We start with a nanobody that sits across the helices and the N-terminal stretch of its target, an addiction module antidote protein from Nitrobacteraceae. Nothing here is measured: the structures and binding effects are all computational predictions.

Here is the target: MTKIKQHDAAEYLDSPETIAAYITKALESGDPSLIAMAIGVAARAKGIGEVAEKVGLSRENLYLSLGGEAKPEFSTILKVLQAVEIGLIARPAQNQAASKGEADGLVETVDLLRPHIDSR

And here is the starting binder: QVQLQESGGGLVQAGGSLRLSCAAAGRTPTFLYMGWFRQAPGKEREFVGTMELIMGSTYYADSVKGRFIISRDNAKNTVYLQMNSLKPEDTAVYYCAALGLSDLEGLTYRYWGQGTQVTVSS

Modelled complex:
Amino acid sequence: MTKIKQHDAAEYLDSPETIAAYITKALESGDPSLIAMAIGVAARAKGIGEVAEKVGLSRENLYLSLGGEAKPEFSTILKVLQAVEIGLIARPAQNQAASKGEADGLVETVDLLRPHIDSR
Amino acid sequence: QVQLQESGGGLVQAGGSLRLSCAAAGRTPTFLYMGWFRQAPGKEREFVGTMELIMGSTYYADSVKGRFIISRDNAKNTVYLQMNSLKPEDTAVYYCAALGLSDLEGLTYRYWGQGTQVTVSS
């Protein structure tokens, strides 16, 4: 193996806000393996030993659970998130894509002989 | 296991450009960093640049900063190295390398490609 000094992502996760932004970026990918990995990086930033203790896993097993190859129980994910002080909030998925058409969608039920709106 | 495969190497005139690609094939672990190293004849392998794959942050050796750009497409586990303003000193075998979460301590690259030759003539 070749060892090269580089920036460790965990070194830059120094606040709840930066941790939340990091995990949010991973969530946007929709890839469960990347999401688990991001949570693992956050756990490392918080202190992997402290997080492992709170979750009831060894340090090694926590890394294995979050490394992207395992399928961790959702209860494990929730415990890790709590340990790194991240809460979950549900919001609607991308159902707002049609909101622009509000001004234009009127053509469908209104008189097609009348101009609806001049769009730019 | 996992196979990293570089492509895009070749012969180019000084001042020219090349784009290297690195793709993972087979059963691919999840990577956190994917990057590039190079080795010129008679020299030790040296770091060129890398990308952290969650945020997309990139890091470069001073010798290539401003000339080389690492990017990825939307496809998972594929990265590129755009090499501009190439100099004879950039002549080397270029290797793709990657690491995962368990490798993060020490930032030690575990997975390596076979290498692709880049030759820059004056």
């Amino acid at each position: 193996m070749t060892k090269i000094k580089q920036h460790d992502a965990a070194e830059y996760l120094d606040s709840p806000e930066t941790i939340a932004a990091y995990i949010t970026k991973a969530l946007e990918s929709g890839d469960p393996s990347l999401i688990a990995m991001a949570i693992g990086v956050a756990a490392r930033a918080k202190g992997i030993g402290e997080v492992a203790e709170k979750v009831g896993l060894s340090r090694e097993n926590l890394y294995l659970s979050l490394g992207g190859e395992a399928k961790p129980e959702f209860s494990t994910i929730l415990k890790v998130l709590q340990a790194v002080e991240i809460g979950l909030i549900a919001r609607p998925a991308q159902n707002q894509a049609a909101s622009k058409g509000e001004a234009d969608g009127l053509v469908e039920t209104v008189d097609l002989l009348r101009p609806h709106i001049d769009s730019r | 296991q996992v196979q990293l495969q570089e492509s895009g190497g070749g012969l180019v005139q000084a001042g020219g450009s090349l784009r290297l690609s690195c793709a993972a094939a087979g059963r691919t672990p999840t990577f956190l960093y994917m990057g590039w190293f190079r080795q010129a004849p008679g020299k030790e392998r040296e770091f060129v640049g890398t990308m952290e794959l969650i945020m997309g942050s990139t890091y470069y050796a001073d010798s290539v900063k401003g000339r080389f750009i690492i990017s990825r497409d939307n496809a998972k586990n594929t990265v590129y190295l755009q090499m501009n303003s190439l100099k004879p000193e950039d002549t080397a075998v270029y290797y793709c390398a990657a690491l995962g979460l368990s490798d993060l301590e020490g930032l030690t690259y575990r997975y390596w490609g076979q290498g692709t030759q880049v030759t820059v003539s004056s």

Numbering is sequential along each chain, with no antibody scheme. The binder's Leu32, Ile54 and Leu101, one from each CDR loop, converge on a hydrophobic patch around target Met37. Binder Tyr33 hydrogen-bonds to the target's N-terminal backbone, and Glu105 forms a salt bridge with target Arg59.

Our first design puts arginine in place of Ser102, in CDR3. Following this mutation, the binder is predicted to bind more tightly. Serine has no stable partner, whereas the long, positive arginine pairs with target Glu60 and lies against target Tyr63. Those contacts probably help, though the binder also moves. This becomes our baseline, the design to beat.

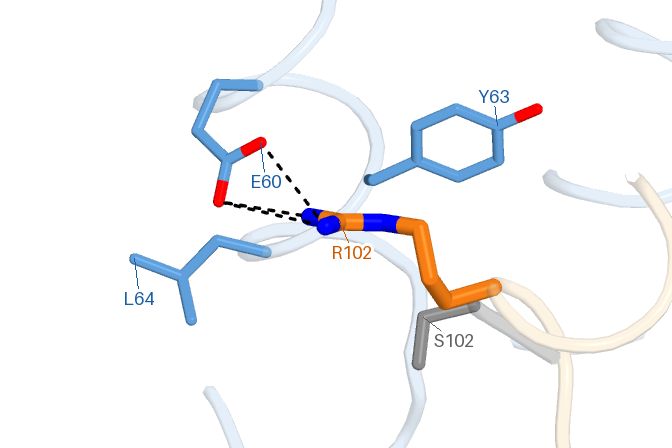
Arginine (orange) in place of binder Ser102 (gray), with target Glu60, Tyr63 and Leu64 in blue. Only one of the repeated predictions is pictured each time, with dashes for its possible hydrogen bonds; the text goes by what most predictions agree on, which may be fewer bonds.

Should we adopt asparagine in place of Tyr59, valine in place of Leu101 and aspartate in place of Tyr109, the target is expected to be held far more weakly. In the baseline, the tyrosines touch target His7 and Ile4, and the leucine nestles into the hydrophobic patch. The variant cannot be placed reliably, so lost packing is only a guess.

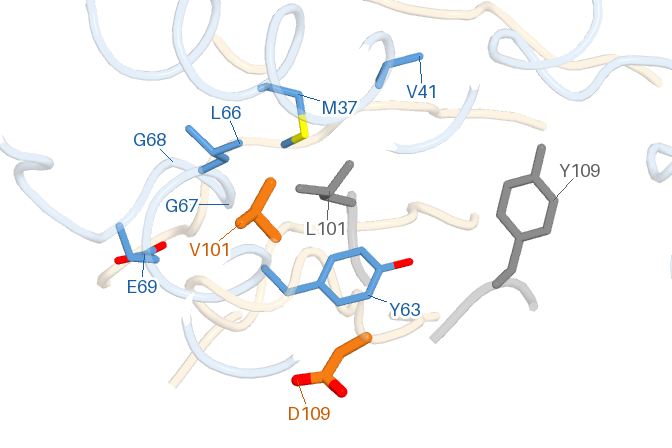
Binder Val101 and Asp109, overlaid on the earlier pose, with target Met37, Val41 and Tyr63.

In this model, aspartate in place of Leu104 appears to leave the binder worse at binding. The leucine rests on target Arg44; the aspartate instead bonds with target Arg59 and Tyr63, and binder Glu105 loses both partners. The neighbouring acids seem to compete, so the new salt bridge merely replaces an old one.

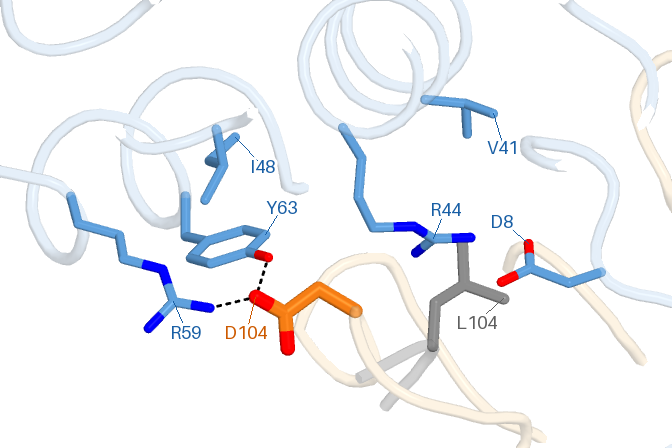
Aspartate in place of binder Leu104, with target Arg44, Arg59 and Tyr63.

With proline in place of Thr30, in CDR1, the binder is predicted to bind about as tightly as the baseline. Hydrogen bonds to target Gly68 and Glu69 disappear, but the ring lies against both residues, which may compensate. We keep the baseline.

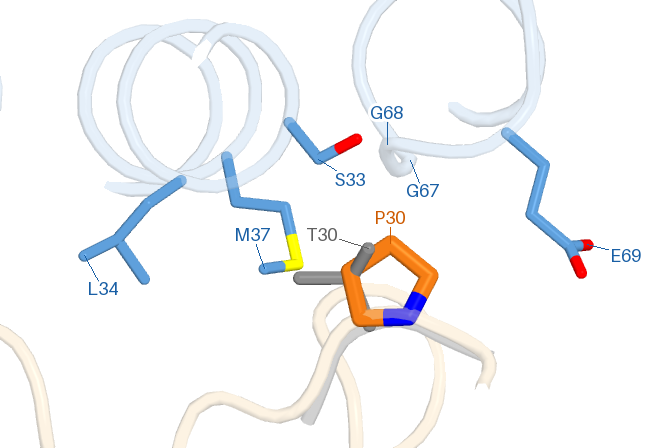
Proline in place of binder Thr30, with target Ser33, Met37, Gly68 and Glu69.

Should we take leucine in place of Thr30, isoleucine in place of Leu32 and methionine in place of Leu107, the modelled hold weakens. Isoleucine keeps the same partners, and methionine adds packing along the target's N-terminal stretch, but Leu30 loses touch with target Gly68 and Glu69. That loss may matter, though we cannot separate the three mutations.

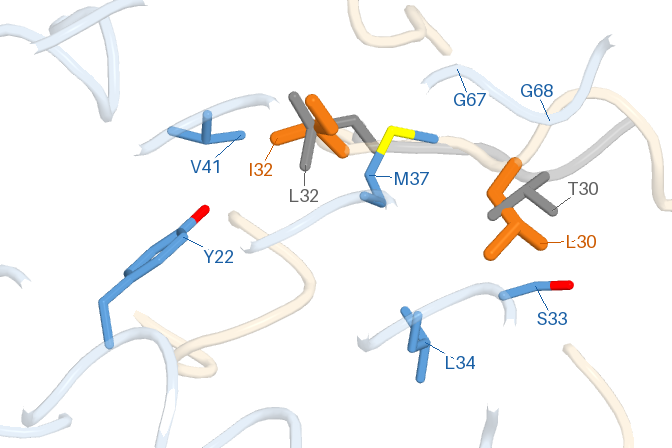
Binder Leu30 and Ile32, with target Ser33, Leu34, Met37 and Val41.

Serine in place of Gly100, in CDR3, appears to make a poorer binder in the model. Either residue only grazes target Met37. The binder shifts, but the contacts don't explain the loss.

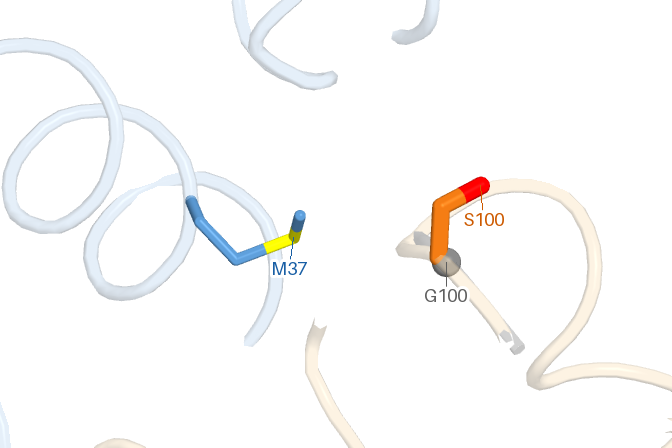
Serine in place of binder Gly100, with target Met37.

Now take valine in place of Phe31, asparagine in place of Tyr33 and phenylalanine in place of Leu101. Following these mutations, predicted binding is less tight. Position 31 stays peripheral, and Phe101 keeps the leucine's partners while adding target Arg44. The short asparagine, however, loses the hydrogen bonds to the backbone of target His7 and Ala9, one possible cost in a rearranged interface.

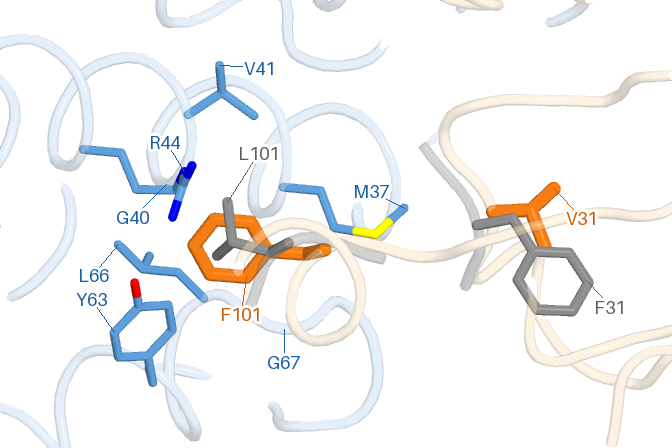
Binder Phe101 and Val31, with target Met37, Val41, Arg44 and Tyr63.

Should tryptophan in place of Tyr33 be adopted, the target is expected to be held more weakly. Tryptophan leans on target His7 without the tyrosine's hydrogen bonds, and binder Ile54 comes away from target Met37. Perhaps the larger ring unsettles the surrounding fit.

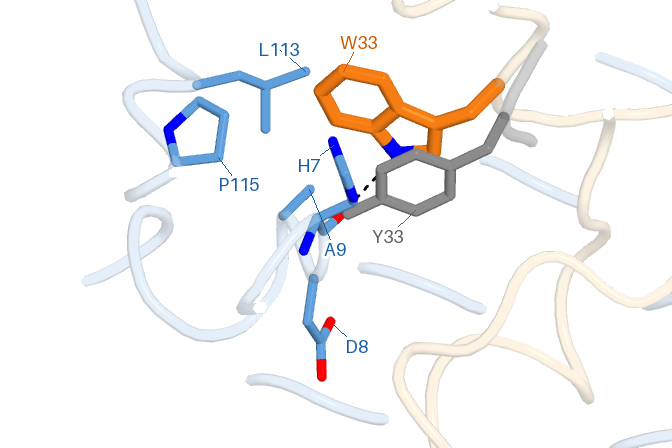
Tryptophan in place of binder Tyr33, with target His7, Asp8 and Ala9.

In this model, tyrosine in place of Leu32, alanine in place of Leu104 and glycine in place of Leu107 appear to leave the binder better at binding. Tyr32 still covers target Met37 and Val41, and now hydrogen-bonds to the target's Asp8 and the backbone of its Ala9 and Ala10. A ring tipped with a hydroxyl plausibly suits this border between oily and polar surfaces. The smaller CDR3 residues may also let the binder settle, with its Leu101 taking over from Leu104 against target Arg44. All three mutations enter the baseline.

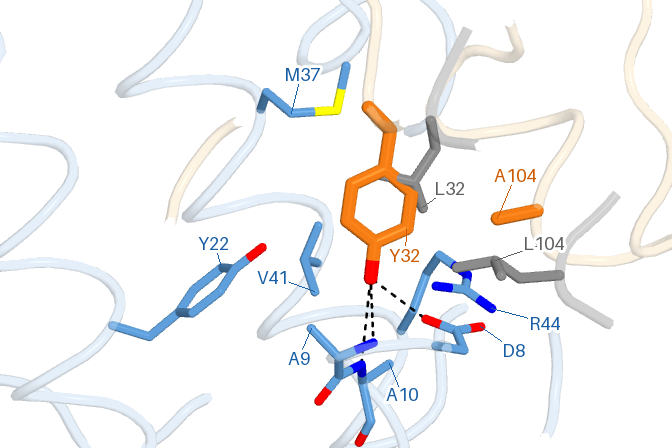
Binder Tyr32 and Ala104, with target Asp8, Ala9, Met37, Val41 and Arg44.

With glycine in place of Pro29, proline in place of Thr30 and leucine in place of Met55, the binder is predicted to bind more tightly. Positions 30 and 55 keep their partners. Position 29 largely lets go of target Glu69, while binder Arg27 gains a salt bridge to that residue and a hydrogen bond to the backbone of target Gly67. A reshaped CDR1 may be bringing the arginine into reach. We carry all three forward.

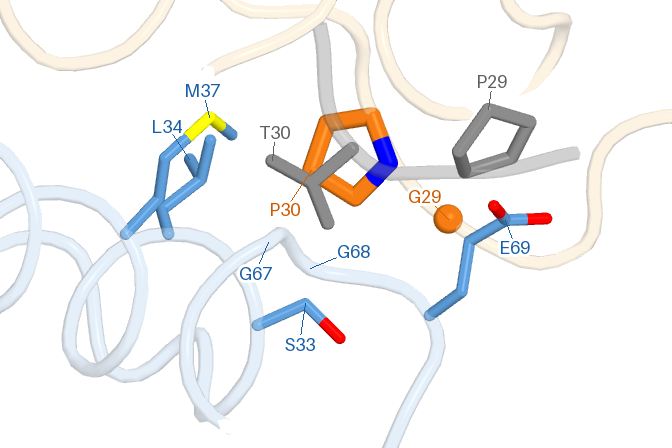
Binder Pro30 and Gly29, with target Met37, Gly67, Gly68 and Glu69.

Should we put proline in place of Arg102, the computed hold becomes far weaker. The salt bridge to target Glu60 and contact with target Tyr63 give way to contact with target Arg44, and binder Leu101 leaves target Met37. Proline restricts the backbone, so it probably distorts CDR3 as well as removing a charge.

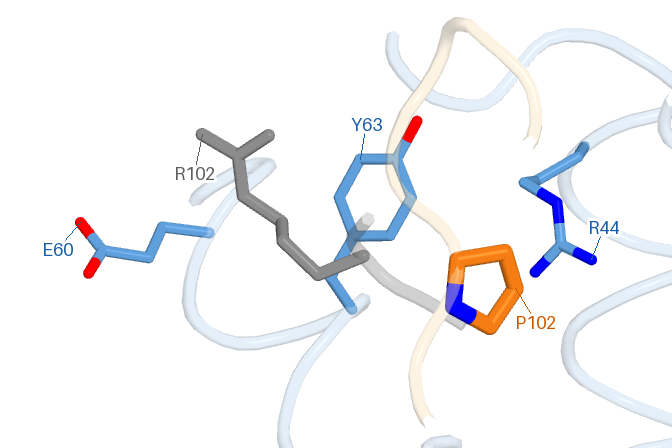
Proline in place of binder Arg102, with target Arg44, Glu60 and Tyr63.

In CDR2, isoleucine in place of Glu52, tyrosine in place of Ile54 and tryptophan in place of Leu55 appear to leave the modelled binder far worse at binding. The baseline residues cluster on target Tyr22, with the glutamate hydrogen-bonding to it. Two large rings may crowd this helical surface, but we have no trustworthy structure to check.

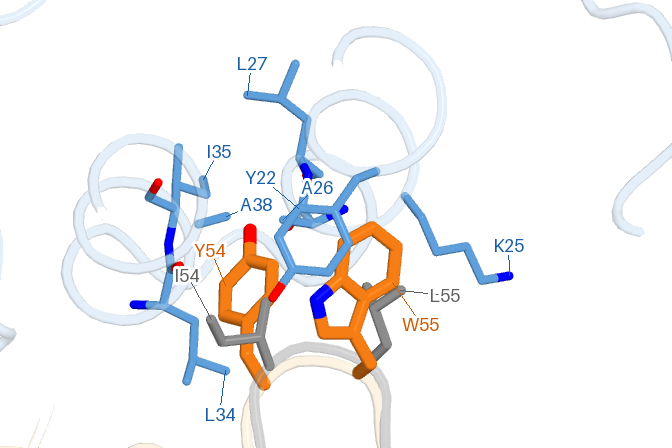
Binder Tyr54 and Trp55, overlaid on the earlier pose, with target Tyr22, Lys25 and Ala26.

Following a change to tryptophan in place of Pro30, glutamine in place of Tyr33 and tryptophan in place of Leu53, predicted binding is much less tight. Trp30 gains a hydrogen bond to target Asp31 but leaves target Met37 and Gly68, and binder Arg27 loses its salt bridge. Gln33 bonds to the backbone of target His7 without the tyrosine's packing, while position 53 stays marginal. The disturbance in CDR1 seems the likelier cause.

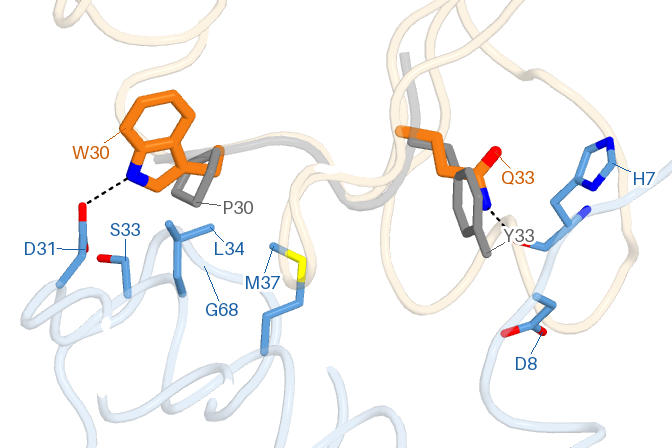
Binder Trp30 and Gln33, with target His7, Asp31, Ser33 and Leu34.

Should we adopt proline in place of Tyr32, tryptophan in place of Tyr33 and isoleucine in place of Leu99, the target is expected to be held far more weakly. Both tyrosines' hydrogen bonds vanish, position 99 recedes from target Gln6, and binder Arg27 loses its partners. Much of CDR1's grip goes at once, which could explain the size of the drop.

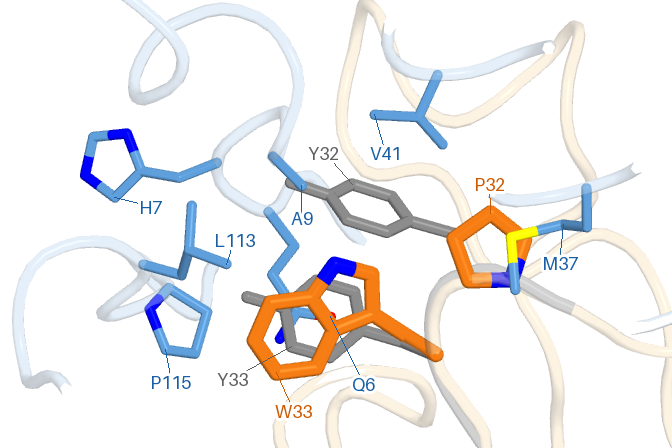
Binder Pro32 and Trp33, with the old binder overlaid on the new pose, and target Gln6, His7, Ala9 and Met37.

In this model, leucine in place of Tyr33, methionine in place of Leu55 and serine in place of Arg102 appear to leave binding roughly unchanged. Tyr33's hydrogen bonds and the salt bridge to target Glu60 go, yet the new residues still touch target His7, Tyr22, Lys25 and Tyr63. Gains elsewhere, including a hydrogen bond from binder Leu101's backbone to target Arg44, may compensate. The baseline stands.

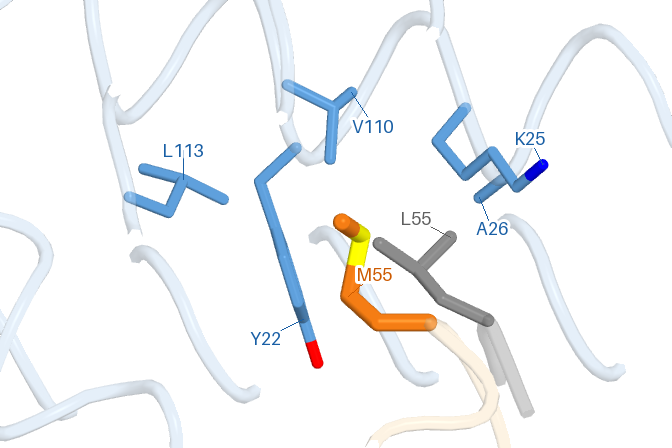
Methionine in place of binder Leu55, with target Tyr22, Lys25 and Ala26.

So our best design carries Gly29, Pro30, Tyr32, Leu55, Arg102, Ala104 and Gly107. It is predicted to bind far better than the start, with a confidently modelled interface.

Here is its sequence: QVQLQESGGGLVQAGGSLRLSCAAAGRTGPFYYMGWFRQAPGKEREFVGTMELILGSTYYADSVKGRFIISRDNAKNTVYLQMNSLKPEDTAVYYCAALGLRDAEGGTYRYWGQGTQVTVSS

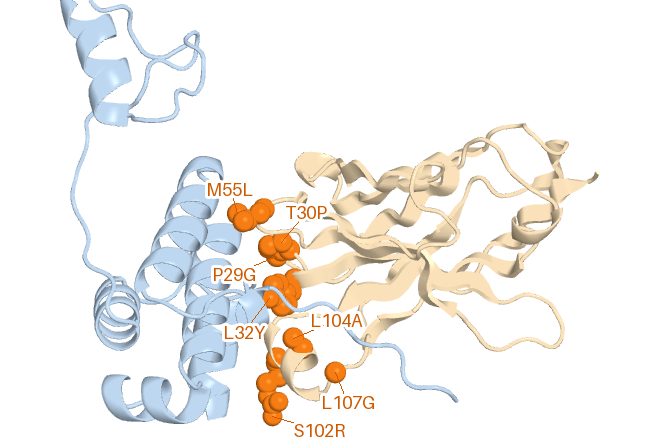
The final complex, with the target pale blue, the binder pale orange and the mutated side chains as orange spheres.

What does this target want? The predictions favor aliphatic side chains at binder positions 54 and 101 around target Met37, with leucine or methionine at 55 and Glu52 beside target Tyr22. They favor tyrosines at 32 and 33, which both pack and hydrogen-bond. At the rim, they favor binder Arg27, Arg102 and Glu105 opposite target Glu69, Glu60 and Arg59, although one combination does about as well without Tyr33 and Arg102. Small residues suffice at binder positions 104 and 107.

The predictions discourage serine at binder position 100, proline at 102, aspartate at 104 and tryptophan at 33. Proline at 32 and large rings at 30, 54 and 55 also look unpromising, though we see them only in combinations. Throughout, we have to weigh each new contact against those it displaces.